Substitutions in a minibinder against a Streptomyces DUF6879 domain-containing protein

The binder covered a surface of this Streptomyces DUF6879 domain-containing protein that ran from the extended N-terminal tail, across a hydrophobic patch between helices, to strands bearing polar and charged side chains. All structures and outcomes described here were computed predictions, and none was measured experimentally.

Target: MPSNVPSSFRDLLDGCTRSAVHLEMRDVYAVDYEQGPFVDWRAGSRYDPDDRVSWWRPWLDVVVEAVGRGVAIRRARVVSEPVSEYTRYLYDNTFTNVAAGEQVRWLPRRLASDLALPGNDFWLFDGRLVQWNHFAGDGSSQGPEVTEDPAAVKLCADAFEAVWDRATPHDQYDIH

Starting binder: MLSKKTKEEIRKILEEAGYELQAKYRKKMDKVNFSSASEFEYSRLYEEYKEKLKIIKDMVEAL

Folding the sequences together gives this model.
């Protein structure tokens, strides 16, 4: 019997020993507007930080496991201000990611105009392997793509660290 | 009642079904961009797989 469903992403993260970094650069992603946590949030639902069971989800178990192995998980979000409704939803729920052990920082897009950024969101694992998160212009997912191409790795590493060094830690970021 | 040979044949069929189920959900999950936008979809697919796999495991255990 199979013991687990490893996605290709889980295989990459489970293989990490030092670092997994994620750059998110869109204000809008195509999400289910008829059901799900964003819809609930739009209807006024808010997580109670003290009711951990109410907001704990499978992704956070993945984070706890990787951080428990000593992997640094860093997430940088480049956003337009005033923020989109979707970005405000992400901001309201980011405490859950931080509770699991992610480090999260925010950078207003107007402060990133002079940075050389790649054309897509990505993960970079151990500074060696890139997973592109392809999105079309309307925010619809076009699927992940993995590469170890040294040029792509260097571009993503330099871009992530440039954003990270300017970005504000989540607990210090005043959303507006 | 079912013979030992029949139970073993059924067990093999159920184990093959478990691996086919895993392959199906790995294919679905490998299309998900693992981003803030897709955590709900990832979580939904993972829980759906676990629920269906439990059914198969319970059937094997009942043999």
């Amino acid at each position: 019997m199979p013991s687990n469903v490893p996605s290709s992403f889980r295989d990459l993260l489970d293989g990490c020993t030092r670092s997994a970094v994620h750059l998110e650069m869109r204000d809008v992603y195509a999400v289910d507007y008829e059901q799900g946590p964003f819809v609930d949030w739009r209807a006024g639902s808010r997580y109670d930080p003290d009711d951990r069971v109410s907001w704990w989800r499978p992704w956070l178990d993945v984070v706890v496991e990787a951080v428990g192995r000593g992997v640094a998980i860093r997430r940088a979000r480049v956003v337009s201000e005033p923020v989109s409704e979707y970005t405000r939803y992400l901001y309201d729920n980011t405490f859950t990611n931080v509770a699991a052990g992610e480090q999260v920082r925010w950078l207003p897009r107007r402060l990133a105009s002079d940075l050389a950024l790649p054309g897509n969101d990505f993960w970079l694992f151990d500074g060696r392997l890139v997973q592109w998160n392809h999105f079309a212009g309307d925010g619809s997912s076009q699927g992940p793509e993995v590469t170890e191409d040294p040029a792509a790795v260097k571009l993503c590493a330099d871009a992530f660290e440039a954003v990270w060094d300017r970005a504000t830690p989540h607990d210090q970021y005043d959303i507006h | 009642m079912l013979s030992k040979k029949t139970k073993e044949e059924i067990r093999k069929i159920l184990e093959e079904a478990g691996y086919e189920l895993q392959a199906k959900y790995r294919k679905k999950m490998d299309k998900v961009n693992f981003s803030s936008a897709s955590e709900f979809e990832y979580s939904r697919l993972y829980e759906e797989y676990k629920e269906k796999l439990k059914i198969i495991k319970d059937m094997v255990e009942a043999l």

The 63-residue binder had two helices joined by a short loop. Helix 1 and the end of helix 2 flanked the target's tail, while the loop and the start of helix 2 met the patch and strands. Each variant was made from, and compared with, the parent sequence, meaning the best binder design up to that point.

1. E39F replaced a helix 2 glutamate that formed a salt bridge with target Arg57 and hydrogen bonds to Trp59 and Asn97, though it lay near the like-charged Glu102. The variant was predicted to bind worse. It had no reliable placement on the target, perhaps because a bulky ring suited this partly polar site poorly.

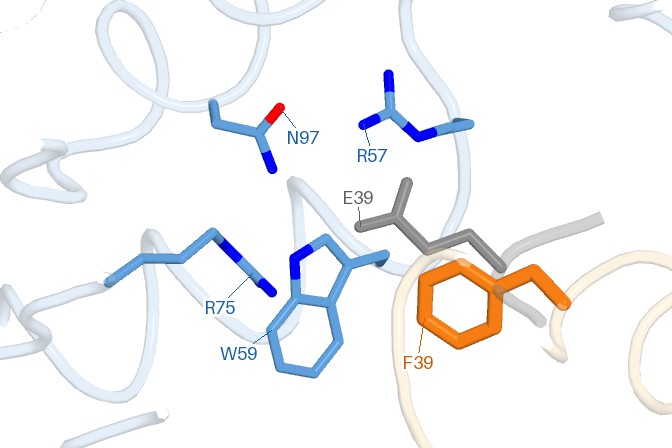
E39F is shown with target Arg57, Trp59, Arg75 and Asn97 in blue, the old side chain in gray and the new one in orange. In every panel, a dashed line is a polar contact in that particular model; some don't hold up in repeat predictions, and the text doesn't count them.

2. F34D and A37W changed the loop phenylalanine resting against target Phe9 and Trp59, and a helix 2 alanine touching target Tyr29. Predicted affinity was lower, and the binding mode became uncertain. A carboxylate in the aromatic patch or crowding by the new indole could each have been responsible.

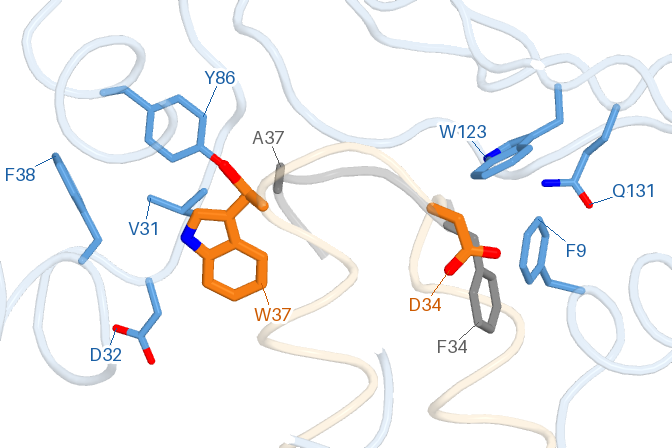
F34D and A37W appear with target residues including Phe9, Tyr86 and Trp123.

3. R26P and K57Q replaced an arginine that contacted target Pro6 and paired with Asp11, and a lysine lying against target Met1. The pair scored below the parent sequence, with no dependable model of the complex. Proline cannot make that salt bridge and may have distorted helix 1, but its effect was not isolated.

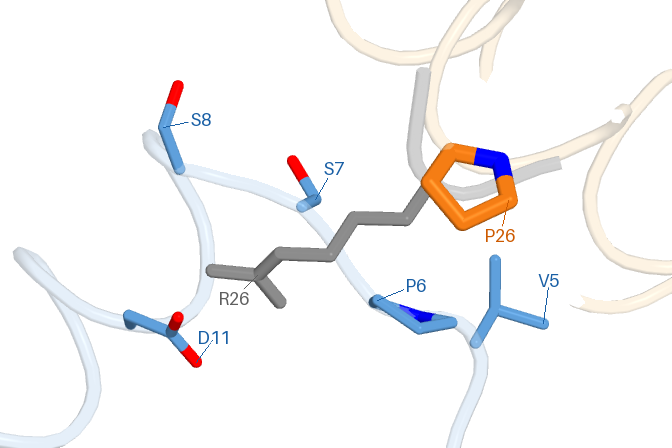
R26P is drawn beside target Val5, Pro6, Ser7, Ser8 and Asp11.

4. Y49G and L53F altered helix 2, where the tyrosine grazed target Pro2 and Asn4 and the leucine leaned on Pro2. The predicted effect was negative. No well-defined complex emerged; glycine may have destabilized the helix, or phenylalanine may have crowded the tail.

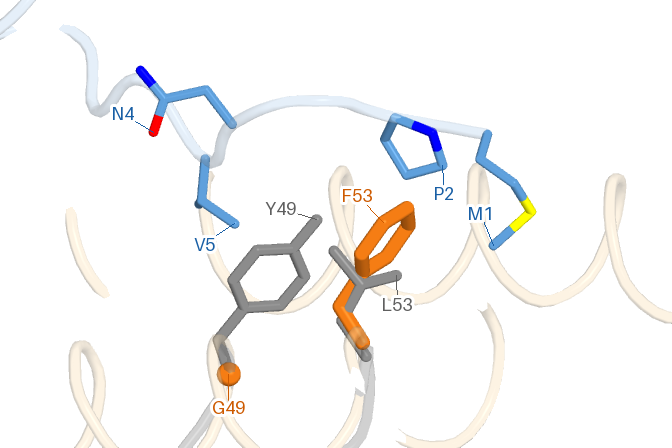
Y49G and L53F are overlaid on the parent's pose near target Met1, Pro2, Asn4 and Val5.

5. F40M and L53I changed helix 2 residues that touched target Gly36 and Pro37, and target Pro2, respectively. Predicted affinity was about the same, and the parent sequence was retained. The methionine met target Pro37 and Arg57, while the isoleucine only brushed the tail. A flexible hydrophobic chain could apparently stand in for the ring.

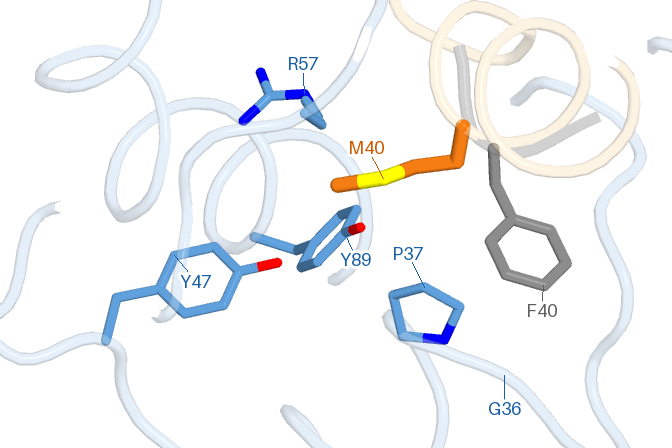
F40M is shown among target residues including Gly36, Pro37 and Arg57.

6. F34Y added a hydroxyl to the loop ring lying against target Phe9 and Trp59. This variant scored level with the parent sequence and was not adopted. Tyrosine kept that packing and hydrogen-bonded to target Ser7, but lost the backbone bond to target Asn133, possibly an even trade.

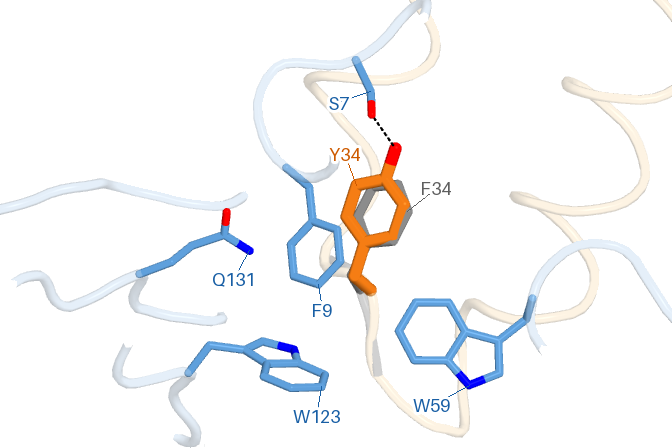
F34Y appears with target Ser7, Phe9, Trp59, Trp123 and Gln131.

7. L53D put a charge in place of the leucine touching target Pro2. The predicted effect was neutral, so the parent sequence stood. Aspartate made no lasting contact, and binder Glu15, Tyr19 and Ile56 lost packing against target Met1 or Pro2. The tip of the tail seemingly contributed little in this background.

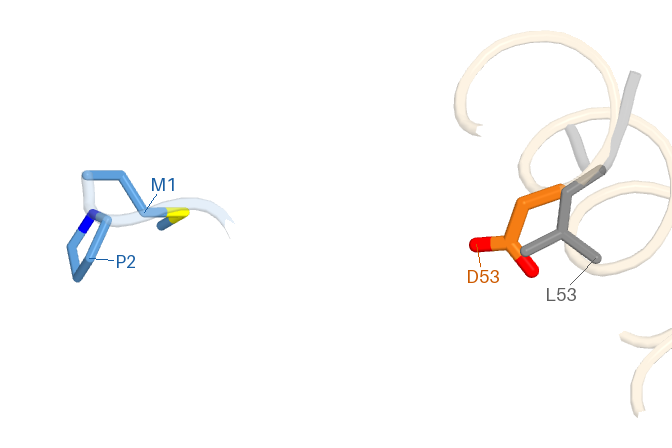
L53D is drawn with target Met1 and Pro2.

8. F34Q and A37S introduced polar groups where the binder met target Phe9 and Trp59, and target Tyr29, respectively. Predicted binding hardly changed, and neither was kept. Glutamine preserved the packing and the backbone bonds to target Trp123 and Asn133, while serine reached target Tyr86 as well as Tyr29. The flat amide may have partly mimicked a ring, or new hydrogen bonds from binder Asn33 may have compensated.

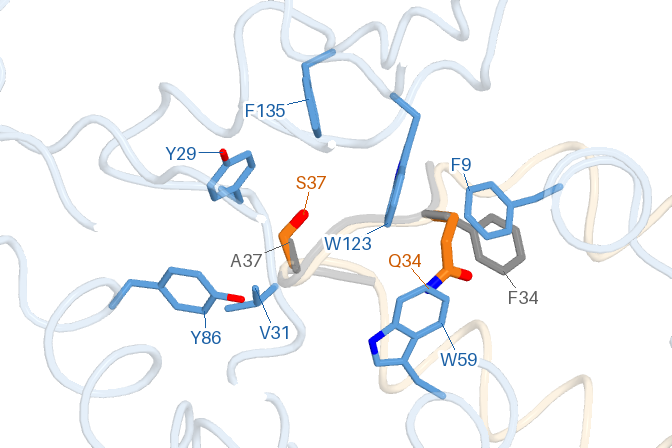
F34Q and A37S are shown with target residues including Phe9, Tyr29, Trp59 and Tyr86.

9. D30E lengthened a helix 1 aspartate hydrogen-bonded to target Ser8, and F34A removed the ring beside target Phe9 and Trp59. The result was expected to be a weaker binder. Glutamate lost the bonds to Ser8, while alanine still touched both aromatics, presumably over less surface. Either change could have accounted for the drop.

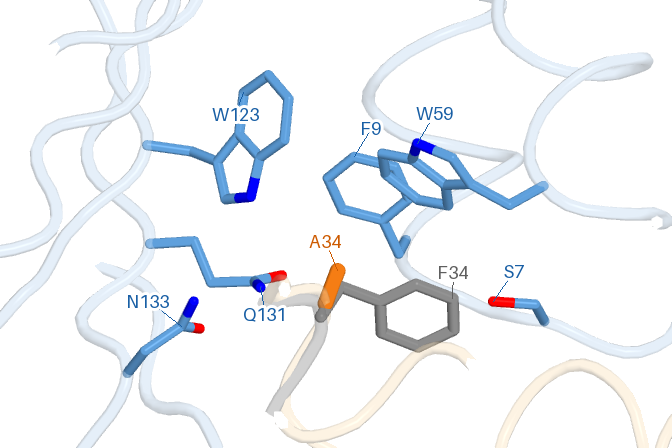
F34A appears among target residues including Phe9, Trp59, Trp123 and Asn133.

10. M29I and A37G replaced a helix 1 methionine against target Ser7 and the alanine against target Tyr29. This variant was predicted to bind better and became the parent sequence. Isoleucine contacted target Val5 as well as Ser7, glycine skimmed target Tyr86 and Leu90, and binder Ser43 gained a hydrogen bond to the backbone of target Trp59. Better tail packing or closer seating of helix 2 may have helped.

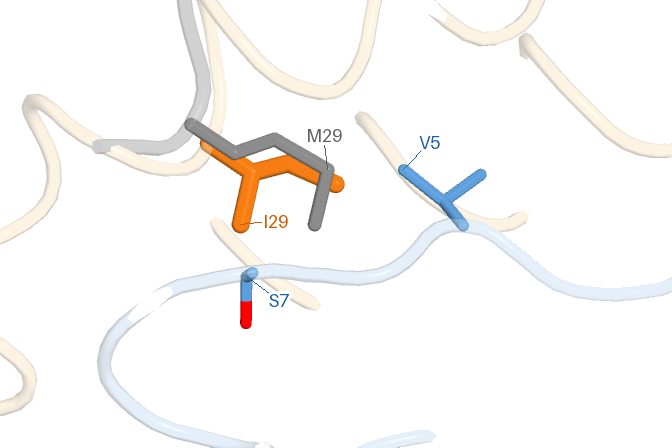
M29I is drawn beside target Val5 and Ser7.

11. R26M and E39R changed the residues that formed salt bridges with target Asp11 and Arg57, respectively. Predicted affinity was far lower, and the binder could not be placed with confidence. Both charge pairings were removed, and the new arginine may also have been too large or been repelled by target Arg57.

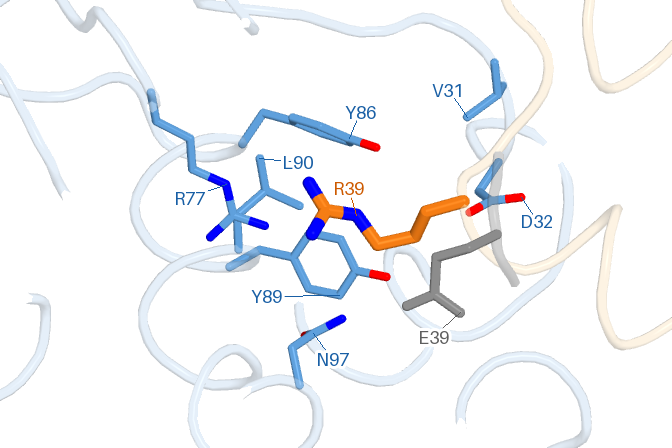
E39R is overlaid on the parent's pose, with target residues including Arg77, Tyr86, Leu90 and Asn97.

12. V32L enlarged a loop valine that made only glancing contact with target Pro144. The predicted effect was positive, and the substitution was carried forward. Leucine touched Pro144 just as lightly; elsewhere, binder Glu39 regained its bond to target Asn97 and binder Asn33 lost its packing against target Phe135. These contacts did not clearly explain the gain.

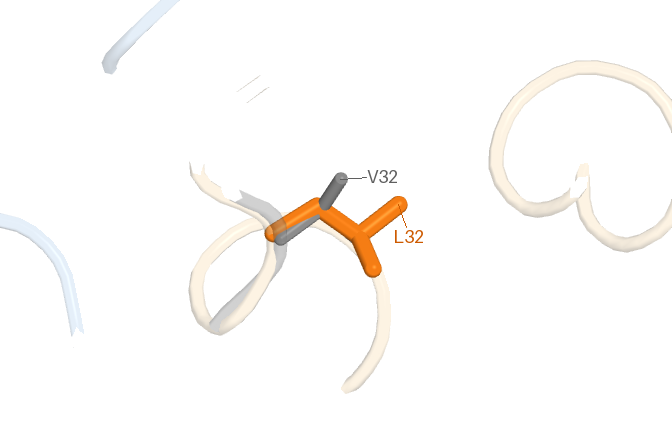
V32L is shown with no target residue near enough to draw.

13. F34L exchanged the ring against target Phe9 and Trp59 for a branched aliphatic chain. It scored below the parent sequence. Leucine still touched both residues, but neighboring binder Asn33 rearranged and lost its backbone bonds to target Gln131 and Asn133. Side-chain shape therefore seemed to matter beyond hydrophobicity, perhaps by setting the loop's position.

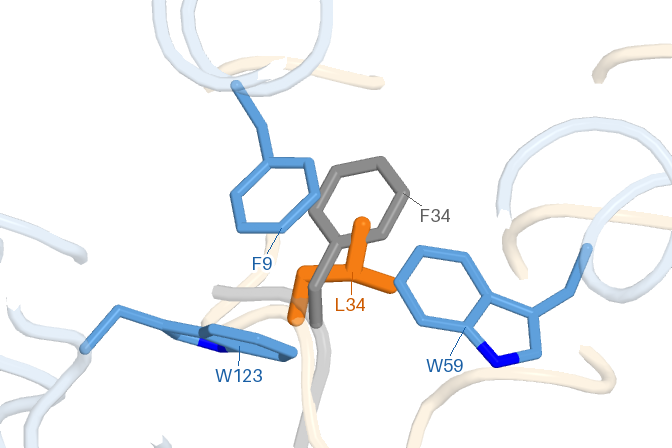
F34L appears with target Phe9, Trp59 and Trp123.

14. S35F and E39F replaced a loop serine lying loosely by target His22, Glu24 and Arg75, and the glutamate paired with target Arg57. The variant was predicted to bind far worse. Binder Phe35 contacted target residues including Glu24, Tyr29 and Tyr86, and binder Phe39 met target Trp59, Arg75 and Trp123. Covering charged groups with nonpolar rings probably cost more than the packing returned.

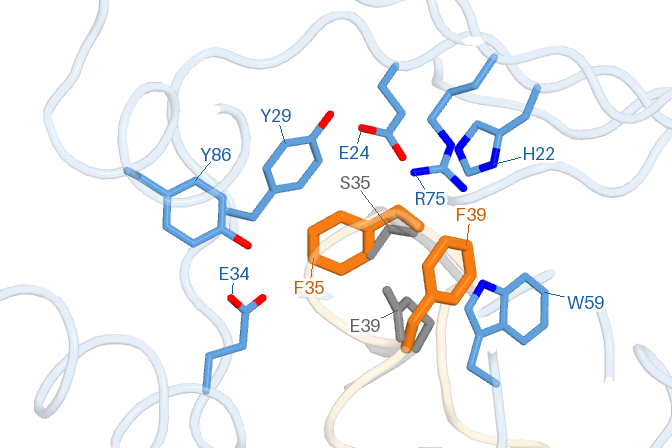
S35F and E39F are drawn among target residues including Glu24, Tyr29, Trp59 and Arg75.

15. E39T and Y46V shortened the glutamate engaging target Arg57, Trp59 and Asn97, and a helix 2 tyrosine against target Val5 and Pro58. Predicted affinity was higher, and both entered the parent sequence. Threonine kept only the Trp59 contact and valine only Pro58, while binder Asn33 gained a bond to target Ser141. The salt bridge was evidently dispensable; a small neutral residue may have been easier to bury, although neither substitution was tested alone.

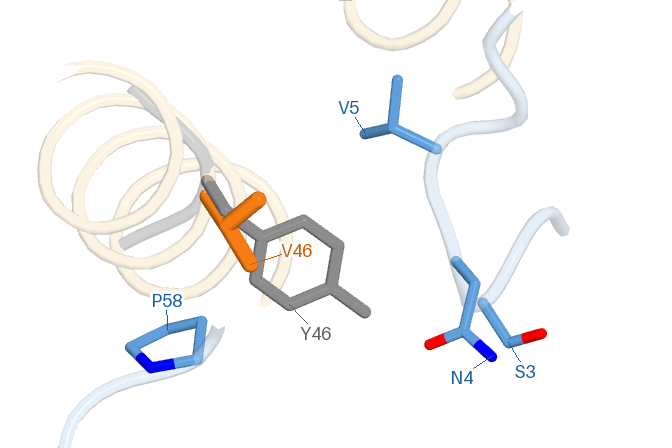
Y46V is shown with target Ser3, Asn4, Val5 and Pro58.

16. Q22H and F34I changed a helix 1 glutamine contacting target Pro2, Pro6 and the Asn4 backbone, and the ring against target Phe9 and Trp59. The predicted effect was negative. Histidine kept those tail contacts and added a bond to Asn4, and isoleucine still met both aromatics. However, binder Asn33 lost its backbone bond to target Gln131, as with F34L, suggesting that a branched chain again shifted the loop.

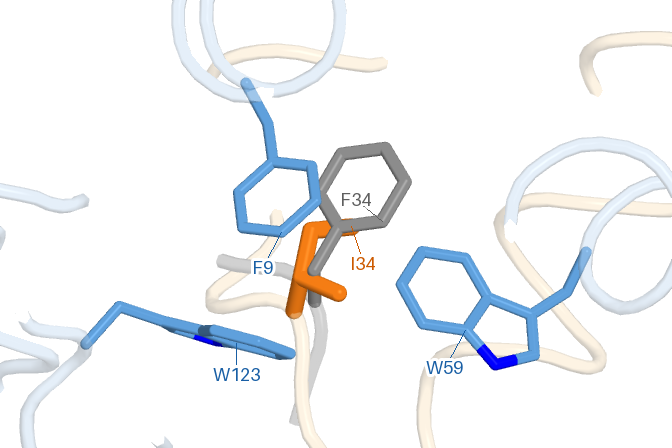
F34I appears beside target Phe9, Trp59 and Trp123.

17. F34L and V46I replaced that same ring and the valine on target Pro58. This combination was expected to be a weaker binder. Isoleucine added contact with target Val5, but leucine lost target Trp59, and binder Asn33 lost its backbone bonds to target Gln131 and Asn133. Given variant 13, leucine was the likelier cause.

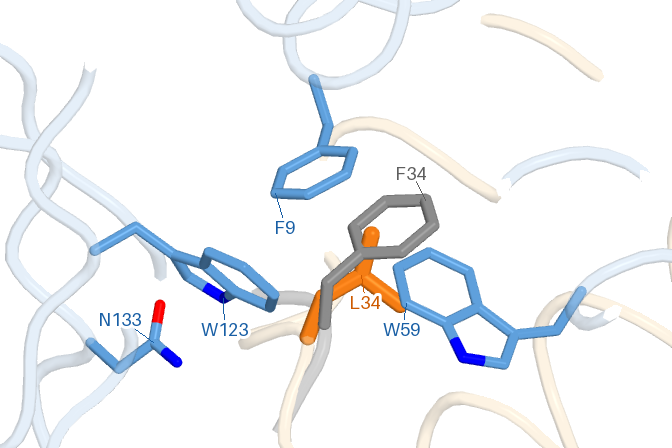
F34L is drawn with target Phe9, Trp59, Trp123 and Asn133.

18. Y49T and L53I altered a tyrosine now resting on target Val5 and a leucine spanning target Met1, Pro2 and Ser3. The pair scored below the parent sequence. Neither new residue held a stable contact, and binder Tyr19 lost its grip on target Met1 and Pro2. Since earlier changes at binder position 53 could be neutral, losing the tyrosine may have mattered more, though the background differed.

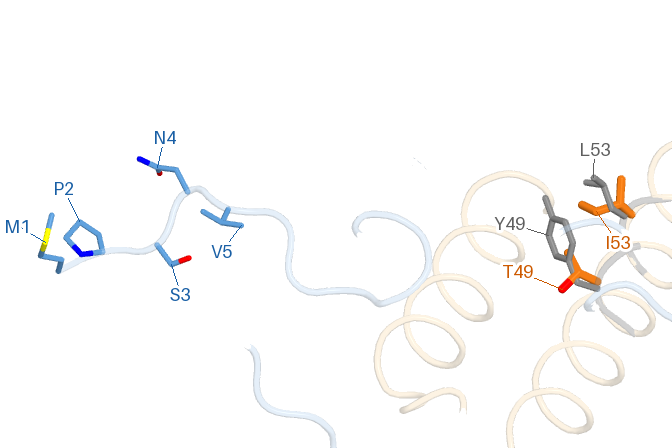
Y49T and L53I are shown along target Met1 through Val5.

The best design was variant 15, which carried M29I, V32L, A37G, E39T and Y46V and was predicted to bind far better than the starting binder.

Final binder: MLSKKTKEEIRKILEEAGYELQAKYRKKIDKLNFSSGSTFEYSRLVEEYKEKLKIIKDMVEAL

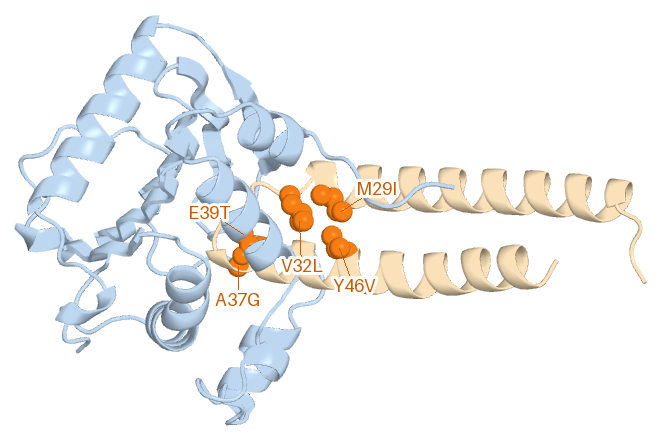
The whole final complex shows the target in pale blue and the binder in pale orange, with side chains that differ from the start as orange spheres.

At the center of this site, the predictions favored phenylalanine at binder position 34, against target Phe9 and Trp59. Tyrosine was tolerated, as was glutamine alongside A37S, whereas variants with aliphatic residues or aspartate there fared worse. On either side, binder Asn33 hydrogen-bonded to target Gln131, Asn133 and Ser141, and binder Ser36 to target Glu24, Arg75 and Arg77, although neither was varied. Leucine was preferred to valine at binder position 32. In helix 2, the favored variants had small residues, Gly37, Thr39 and Val46, each introduced as part of a pair, with the last two meeting target Trp59 and Pro58.

Along the tail, the predictions favored designs with binder Ile29 and Tyr49 against target Val5, binder Arg26 paired with target Asp11, and binder Asp30 bonded to target Ser8; binder position 53 seemed more forgiving. They argued against phenylalanine at binder position 39 and, from paired substitutions only, against arginine there, large rings at 35 or 37, and helix breakers at 26 or 49.